# Designing a minibinder against a bacterial HEPN domain-containing protein

Target sequence: MVAFHTQQCVEKCLKSLLEEFGIESGKTHNLLTLKAAVERKDPVDLDEDTLSLLNKLYIDSRYPGEFGLLPTGAPTVDEAREFALFAHETMRITTEILAGQGKPGR

Starting minibinder: SEKEIIEELIKISEDVIERVEDVKDSIKDSPDPSKQRIYGYLSTMVTYLEISLSFFEMLERELNQ

Modelled complex:
Amino acid sequence: MVAFHTQQCVEKCLKSLLEEFGIESGKTHNLLTLKAAVERKDPVDLDEDTLSLLNKLYIDSRYPGEFGLLPTGAPTVDEAREFALFAHETMRITTEILAGQGKPGR
Amino acid sequence: SEKEIIEELIKISEDVIERVEDVKDSIKDSPDPSKQRIYGYLSTMVTYLEISLSFFEMLERELNQ
């Protein structure tokens, strides 16, 4: 549940940035693809190992447990905290850019 | 402890929701189609965050029993 919701939040953040930059995102859910597209305009300091893990958990969550359950069961409370903190940081970066803090828009 | 971590998760979720709602308010009346799509993405984020928050609140309730 938390991993799937974190993946969705991070995906929507990255797609929001692509909209701000005028870059088409397509229909991908791949966070590394989305990050690479965003970085054509602005580097974002998002941990790629965490993005890769969220990509994997998103795919797994679609088959073994609808809407956020892992094949191995729910994430631990510590794992949920890590994902929630990552979503918080991703949103912080996104809001700074959307408000124009990180760069002049074009 | 698990209880303390769950309380922290509730706080993080509430803080993120508040941040997202502030950005949504700042663009909600924009006629720009890109801003409207961003508003939609942020609305989806809030929906998932609120579901996660409800889940954490349920866990907190069970740990207090």

All structures and effects on binding described here are computed predictions, not measurements.

## The middle of the interface

The first design combines V20I in binder helix 1 with M45K in helix 2. V20 grazes target M91, while M45 nestles against target C9, K12, C13 and M91. Predicted affinity falls sharply, and no reliable complex emerges. Lysine probably suits this largely nonpolar site poorly, especially beside K12, though V20I may contribute.

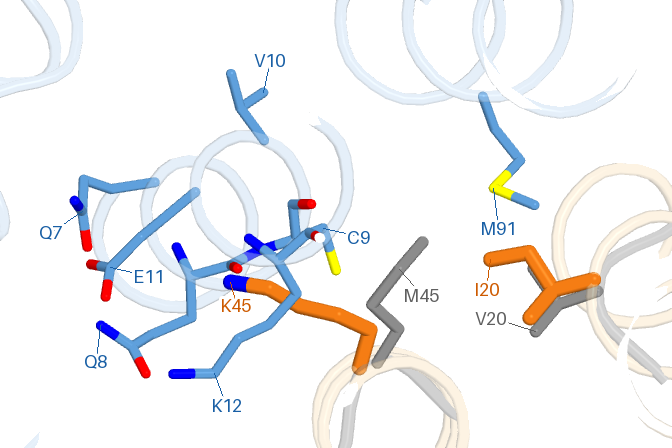
M45K and V20I overlaid on the earlier pose near target C9, K12 and M91, with old side chains gray, new ones orange and target residues blue. Throughout, dashed lines are the polar contacts of just the one model drawn; the text counts only contacts that most of the models share.

Again from the starting sequence come L9Q, R37A and Y41Q. L9 rests on target A80 and R81, R37 forms a salt bridge with target E19, and Y41 lies along target K12, K15 and S16. The calculation strongly disfavors the design and cannot place it with confidence. Giving up a charge pair and bulky packing groups together may remove too much support.

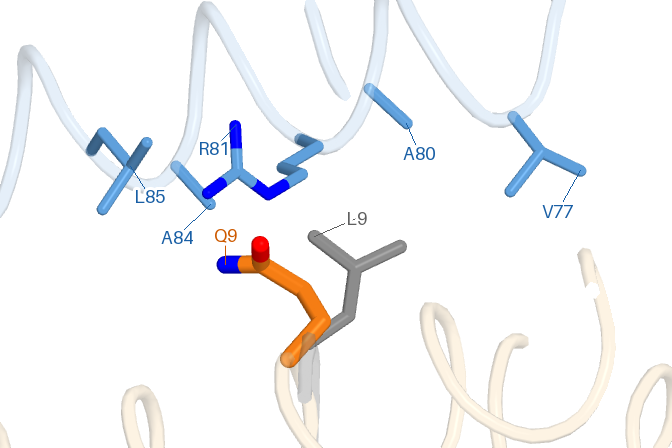
L9Q overlaid on the earlier pose near target A80 and R81.

Next are V23F, R37K and I38L. V23 touches target T95 and L98, R37 pairs with E19, and I38 sits among target S16, E19, E20 and L98. The modelled interface deteriorates. K37 keeps the salt bridge, but F23 trades T95 for A99, and L38 loses E19 and E20, suggesting a poorer fit of shapes.

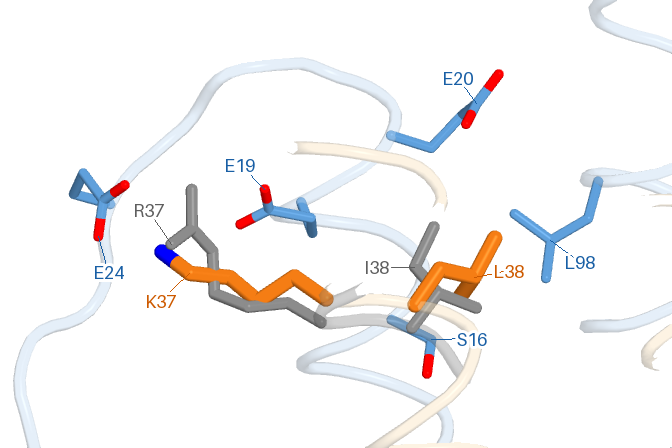
I38L and R37K beside target S16, E19, E20 and L98.

S13T and V16S both alter helix 1, where S13 has no stable target contact and V16 lies against target H88 and M91. Predicted affinity rises substantially, and this becomes the working design. T13 still makes no steady contact, and binder S16 retains only M91. A smaller residue at 16 may let the helix settle better, but the contacts do not explain the gain or separate the mutations.

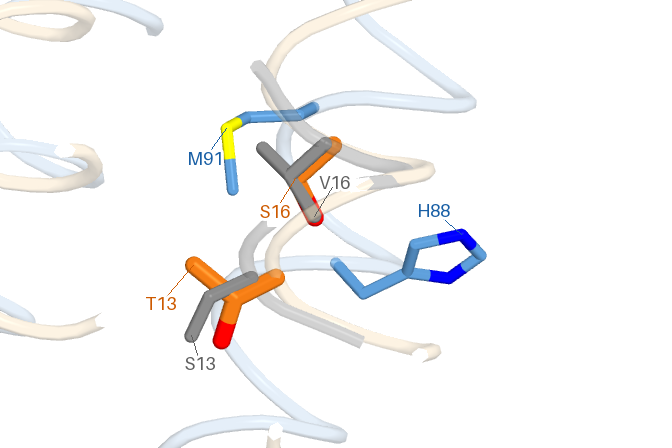
V16S and S13T near target H88 and M91.

## Helix 1 along target R81 and H88

On this new background come E8A, L9Y and I38L. Binder E8 forms a salt bridge with target R81, L9 meets A80 and R81, and I38 lies between target S16, E19, E20 and L98. The design is expected to be a much weaker binder and yields no dependable pose. Alanine cannot pair with arginine, and tyrosine may be too large for the leucine's place.

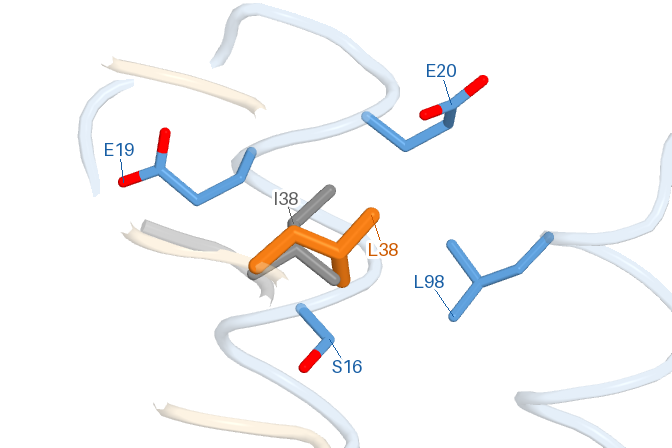
I38L with target S16, E19, E20 and L98.

E8Y, V20L and F56V replace the partners of target R81, M91 and V2, respectively. The calculation disfavors the combination. Y8 moves to target L85, L20 only brushes M91 and T95, and V56 has no steady partner. The lost charge pair and aromatic packing probably outweigh a new hydrogen bond from binder S16 to target H88.

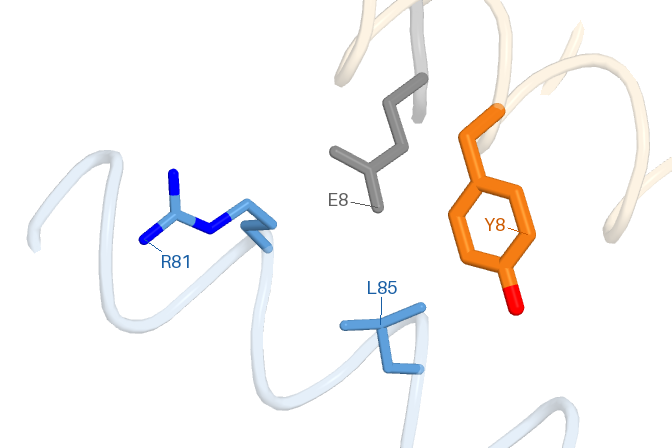
E8Y near target R81 and L85.

Another design carries I5E, D15S and Y48F. I5 covers target V77 and R81, D15 hydrogen-bonds to H88, and Y48 lies against target F4, H5 and Q8. The modelled interface deteriorates markedly. F48 keeps its neighbors, but S15 hardly reaches H88, whose hydrogen bond passes to binder S16. E5 brings a negative charge close to target D78, a likely source of repulsion.

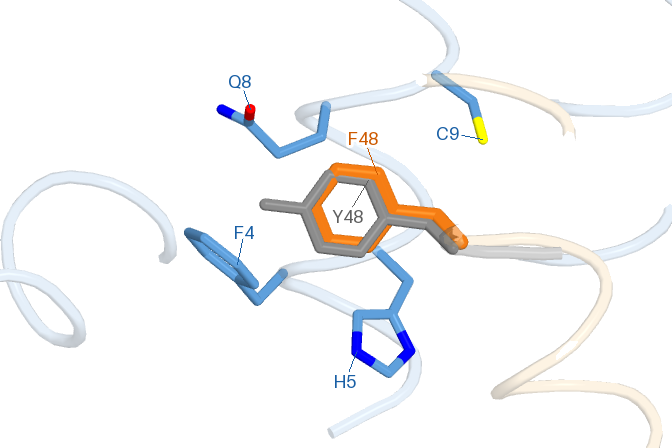
Y48F beside target F4, H5, Q8 and C9.

E8K, S16L and E18D change the binder's link to R81, its serine against M91, and a glutamate with no steady contact. Predicted affinity drops steeply. K8 holds no partner, as expected for a positive charge facing arginine. L16 touches H88 and M91, as valine did, while binder E2, L9 and V20 lose contacts. Its bulk may push the helix outward.

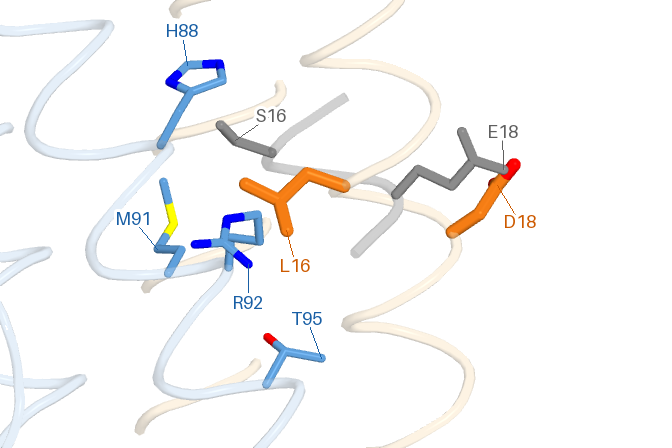
S16L and E18D near target H88, M91, R92 and T95.

## Helix 2 and the target's N-terminal helix

I38L is now paired with S52F. I38 contacts target S16, E19, E20 and L98, and the small S52 hydrogen-bonds to target H5. This design is strongly disfavored by the calculation. L38 loses E20, and F52 replaces the hydrogen bond with packing on target V2, H5 and T6. Binder I12 and M45 lose target A84 and C9, respectively, so the ring may wedge the surfaces apart.

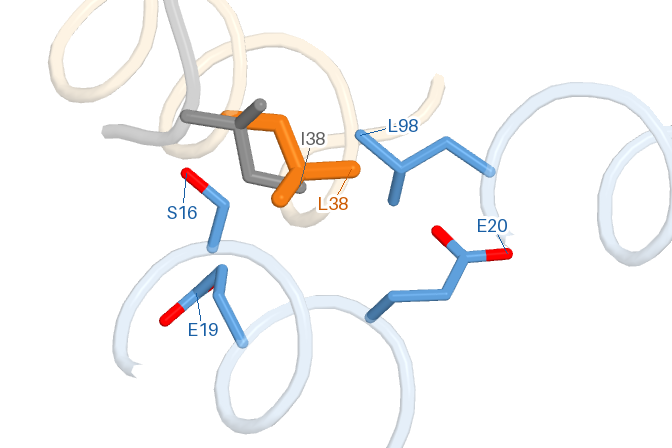
I38L among target S16, E19, E20 and L98.

I5M, Y48F and F55A act on residues touching, in turn, target V77 and R81; F4, H5 and Q8; and M1. A weaker binder is expected. M5 adds target D78 and F48 keeps its contacts, but A55 no longer holds M1. Losing that aromatic cover is one plausible cost.

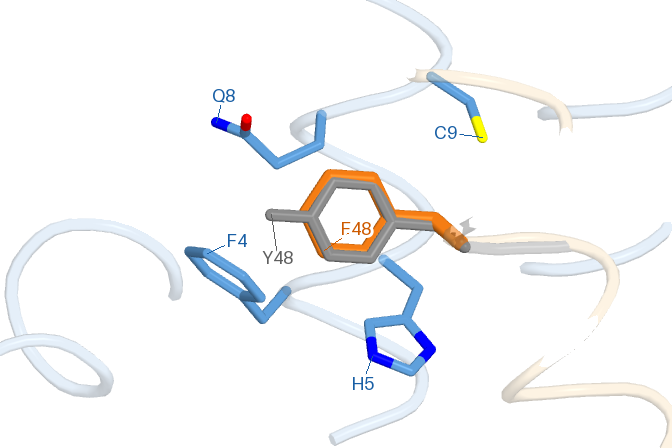
Y48F against target F4, H5, Q8 and C9.

D15S returns with M45Y, changing the hydrogen-bond partner of target H88 and the methionine against C9, K12, C13 and M91. Predicted affinity falls a long way. S15 only skims H88. Y45 hydrogen-bonds to the backbone of target A87 but loses K12, and contacts shift at binder positions 16, 23 and 41. The rigid ring may crowd this site.

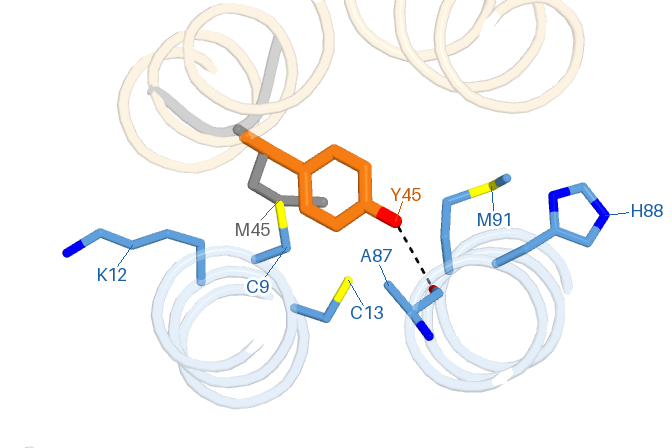
M45Y with target C9, K12, C13, A87 and M91.

## Packing along both helices

E8G and I12Q replace the binder's salt-bridge partner for R81 and an isoleucine lying across target A84, L85 and H88. The modelled interface deteriorates. G8 has no steady contact, and Q12 keeps only H88. Glutamine probably covers the nonpolar patch less well, and glycine also tends to loosen helices.

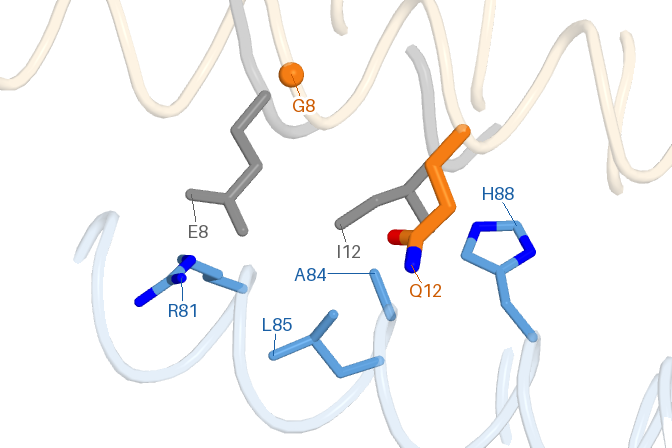
I12Q and E8G near target R81, A84, L85 and H88.

With I5T and L9E, polar side chains replace those touching target V77, A80 and R81. The design is expected to bind far more weakly. Its pose shifts: E9 forms a salt bridge with R81 and touches L85, while binder E8 loses its own bridge and T5 barely reaches R81. The relocated charge pair apparently cannot replace hydrophobic packing.

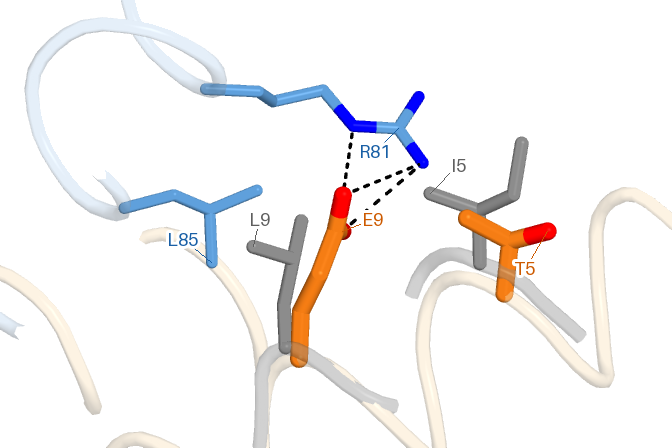
L9E and I5T near target R81 and L85, with the old binder overlaid on the new pose.

I6L and L42M alter residues that only graze target V77 and S16, respectively. Predicted affinity is essentially unchanged, and neither mutation is kept. L6 sits more firmly on V77 and M42 brushes target S16, T94 and L98, while binder V23 loses L98. These marginal positions seem to tolerate similar nonpolar residues.

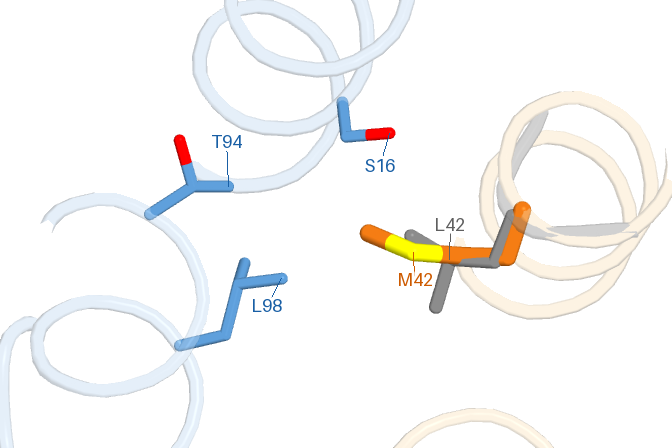
L42M near target S16, T94 and L98.

The next mutations are E8Q, at the salt bridge to R81, and L49I, against target C9 and M91. The calculation disfavors them. I49 retains both neighbors, but the glutamine at binder position 8 finds no steady partner, and L9 and I12 lose target A80 and A84. Since glutamine is close to glutamate in size, the missing charge is a likely cause.

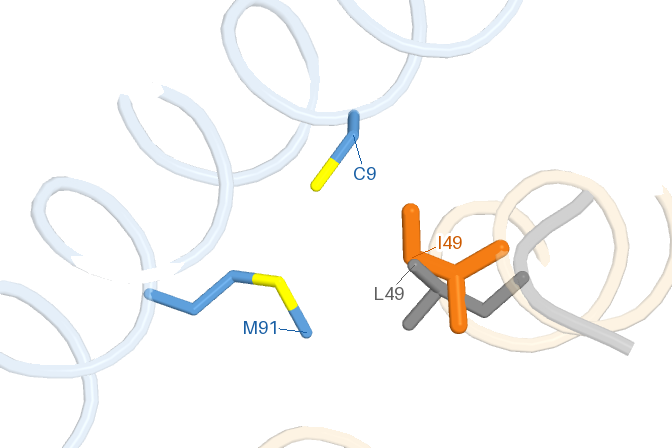
L49I beside target C9 and M91.

## Around target M91 and its neighbors

S16E and I38A change the binder's serine against M91 and its isoleucine among target S16, E19, E20 and L98. Predicted affinity plunges, leaving no trustworthy pose. Glutamate may be too large and charged beside M91, while alanine probably leaves a gap.

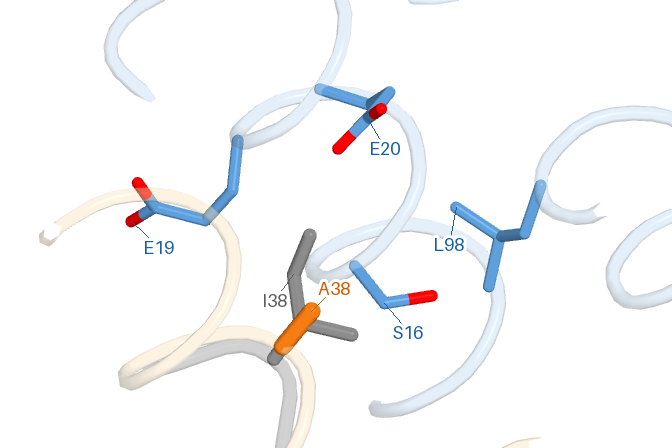
I38A with target S16, E19, E20 and L98.

V20A, M45I and I51D come together. V20 rests on target M91, M45 on C9, K12, C13 and M91, and I51 on H5. The modelled interface improves, and all three mutations enter the working design. I45 keeps the methionine's partners, A20 lightly touches M91 and T95, and D51 only grazes H5. Binder L49 also loses C9 and M91, so the contacts do not account for the gain. Compact residues at 20 and 45 may fit better, but no mutation is isolated.

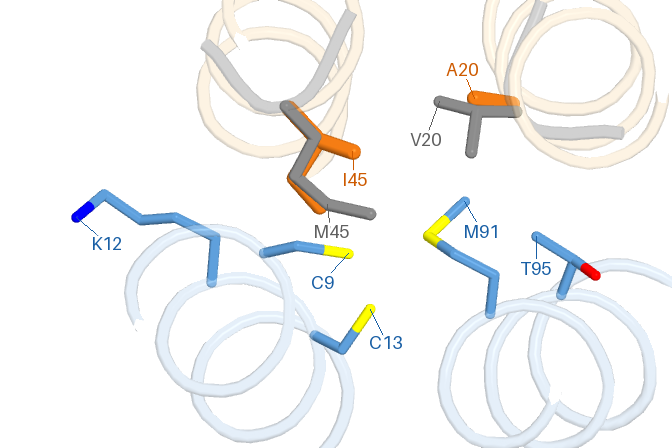
M45I and V20A near target C9, K12, C13, M91 and T95.

R19Q and Y48F are applied to that design. Binder R19 lies on target R92 and T95, while Y48 contacts F4, H5 and Q8, with a backbone hydrogen bond to H5. Predicted affinity falls. F48 preserves these interactions, but Q19 makes only glancing contacts and D15 loses its hydrogen bond to H88. The shorter side chain at 19 may support this stretch less well.

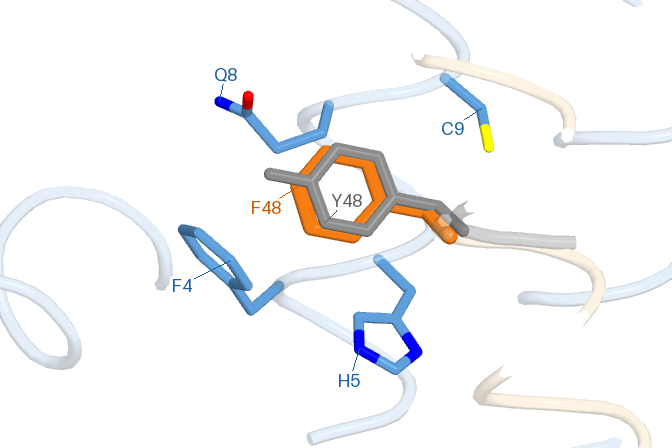
Y48F next to target F4, H5, Q8 and C9.

## What the target wants from a binder

The best design carries S13T, V16S, V20A, M45I and I51D. Its interface is modelled with confidence, and it is expected to be a much stronger binder than the starting sequence.

Final sequence: SEKEIIEELIKITEDSIERAEDVKDSIKDSPDPSKQRIYGYLSTIVTYLEDSLSFFEMLERELNQ

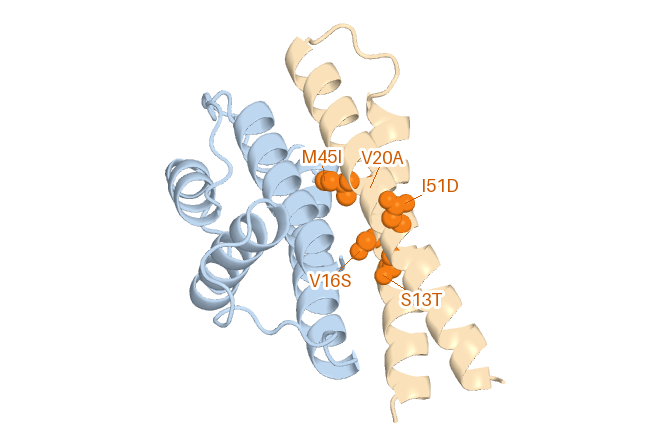
The final complex, with the target pale blue, the binder pale orange and side chains that differ from the start as orange spheres.

Because mutations were made in groups, preferences at single positions remain inferences. On helix 1, the predictions favor nonpolar I5, L9 and I12 against target V77, A80, R81, A84 and L85, with V23 on T95 and L98. They also favor E8 paired with R81, D15 hydrogen-bonded to H88, the long R19 over R92 and T95, and small residues at 16 and 20 beside M91.

On helix 2, they favor isoleucine at 38 and an aliphatic residue at 45, facing target C9, C13 and M91. Binder K35 and R37 complement target E20 and E19. Aromatic Y41, Y48, F55 and F56 cover the target's N-terminal stretch, and the small S52 hydrogen-bonds to H5.

The predictions argue against losing the negative charge at binder position 8, placing one at 5 near target D78, or making 9 and 12 polar. Designs with larger residues at 16, 20 or 52, lysine or tyrosine at 45, or leucine or alanine at 38 are also disfavored. So is every design with Y48F, although its contacts survive. Extra contacts alone do not ensure higher predicted affinity, and side chains that fit without displacing their neighbors appear to matter more.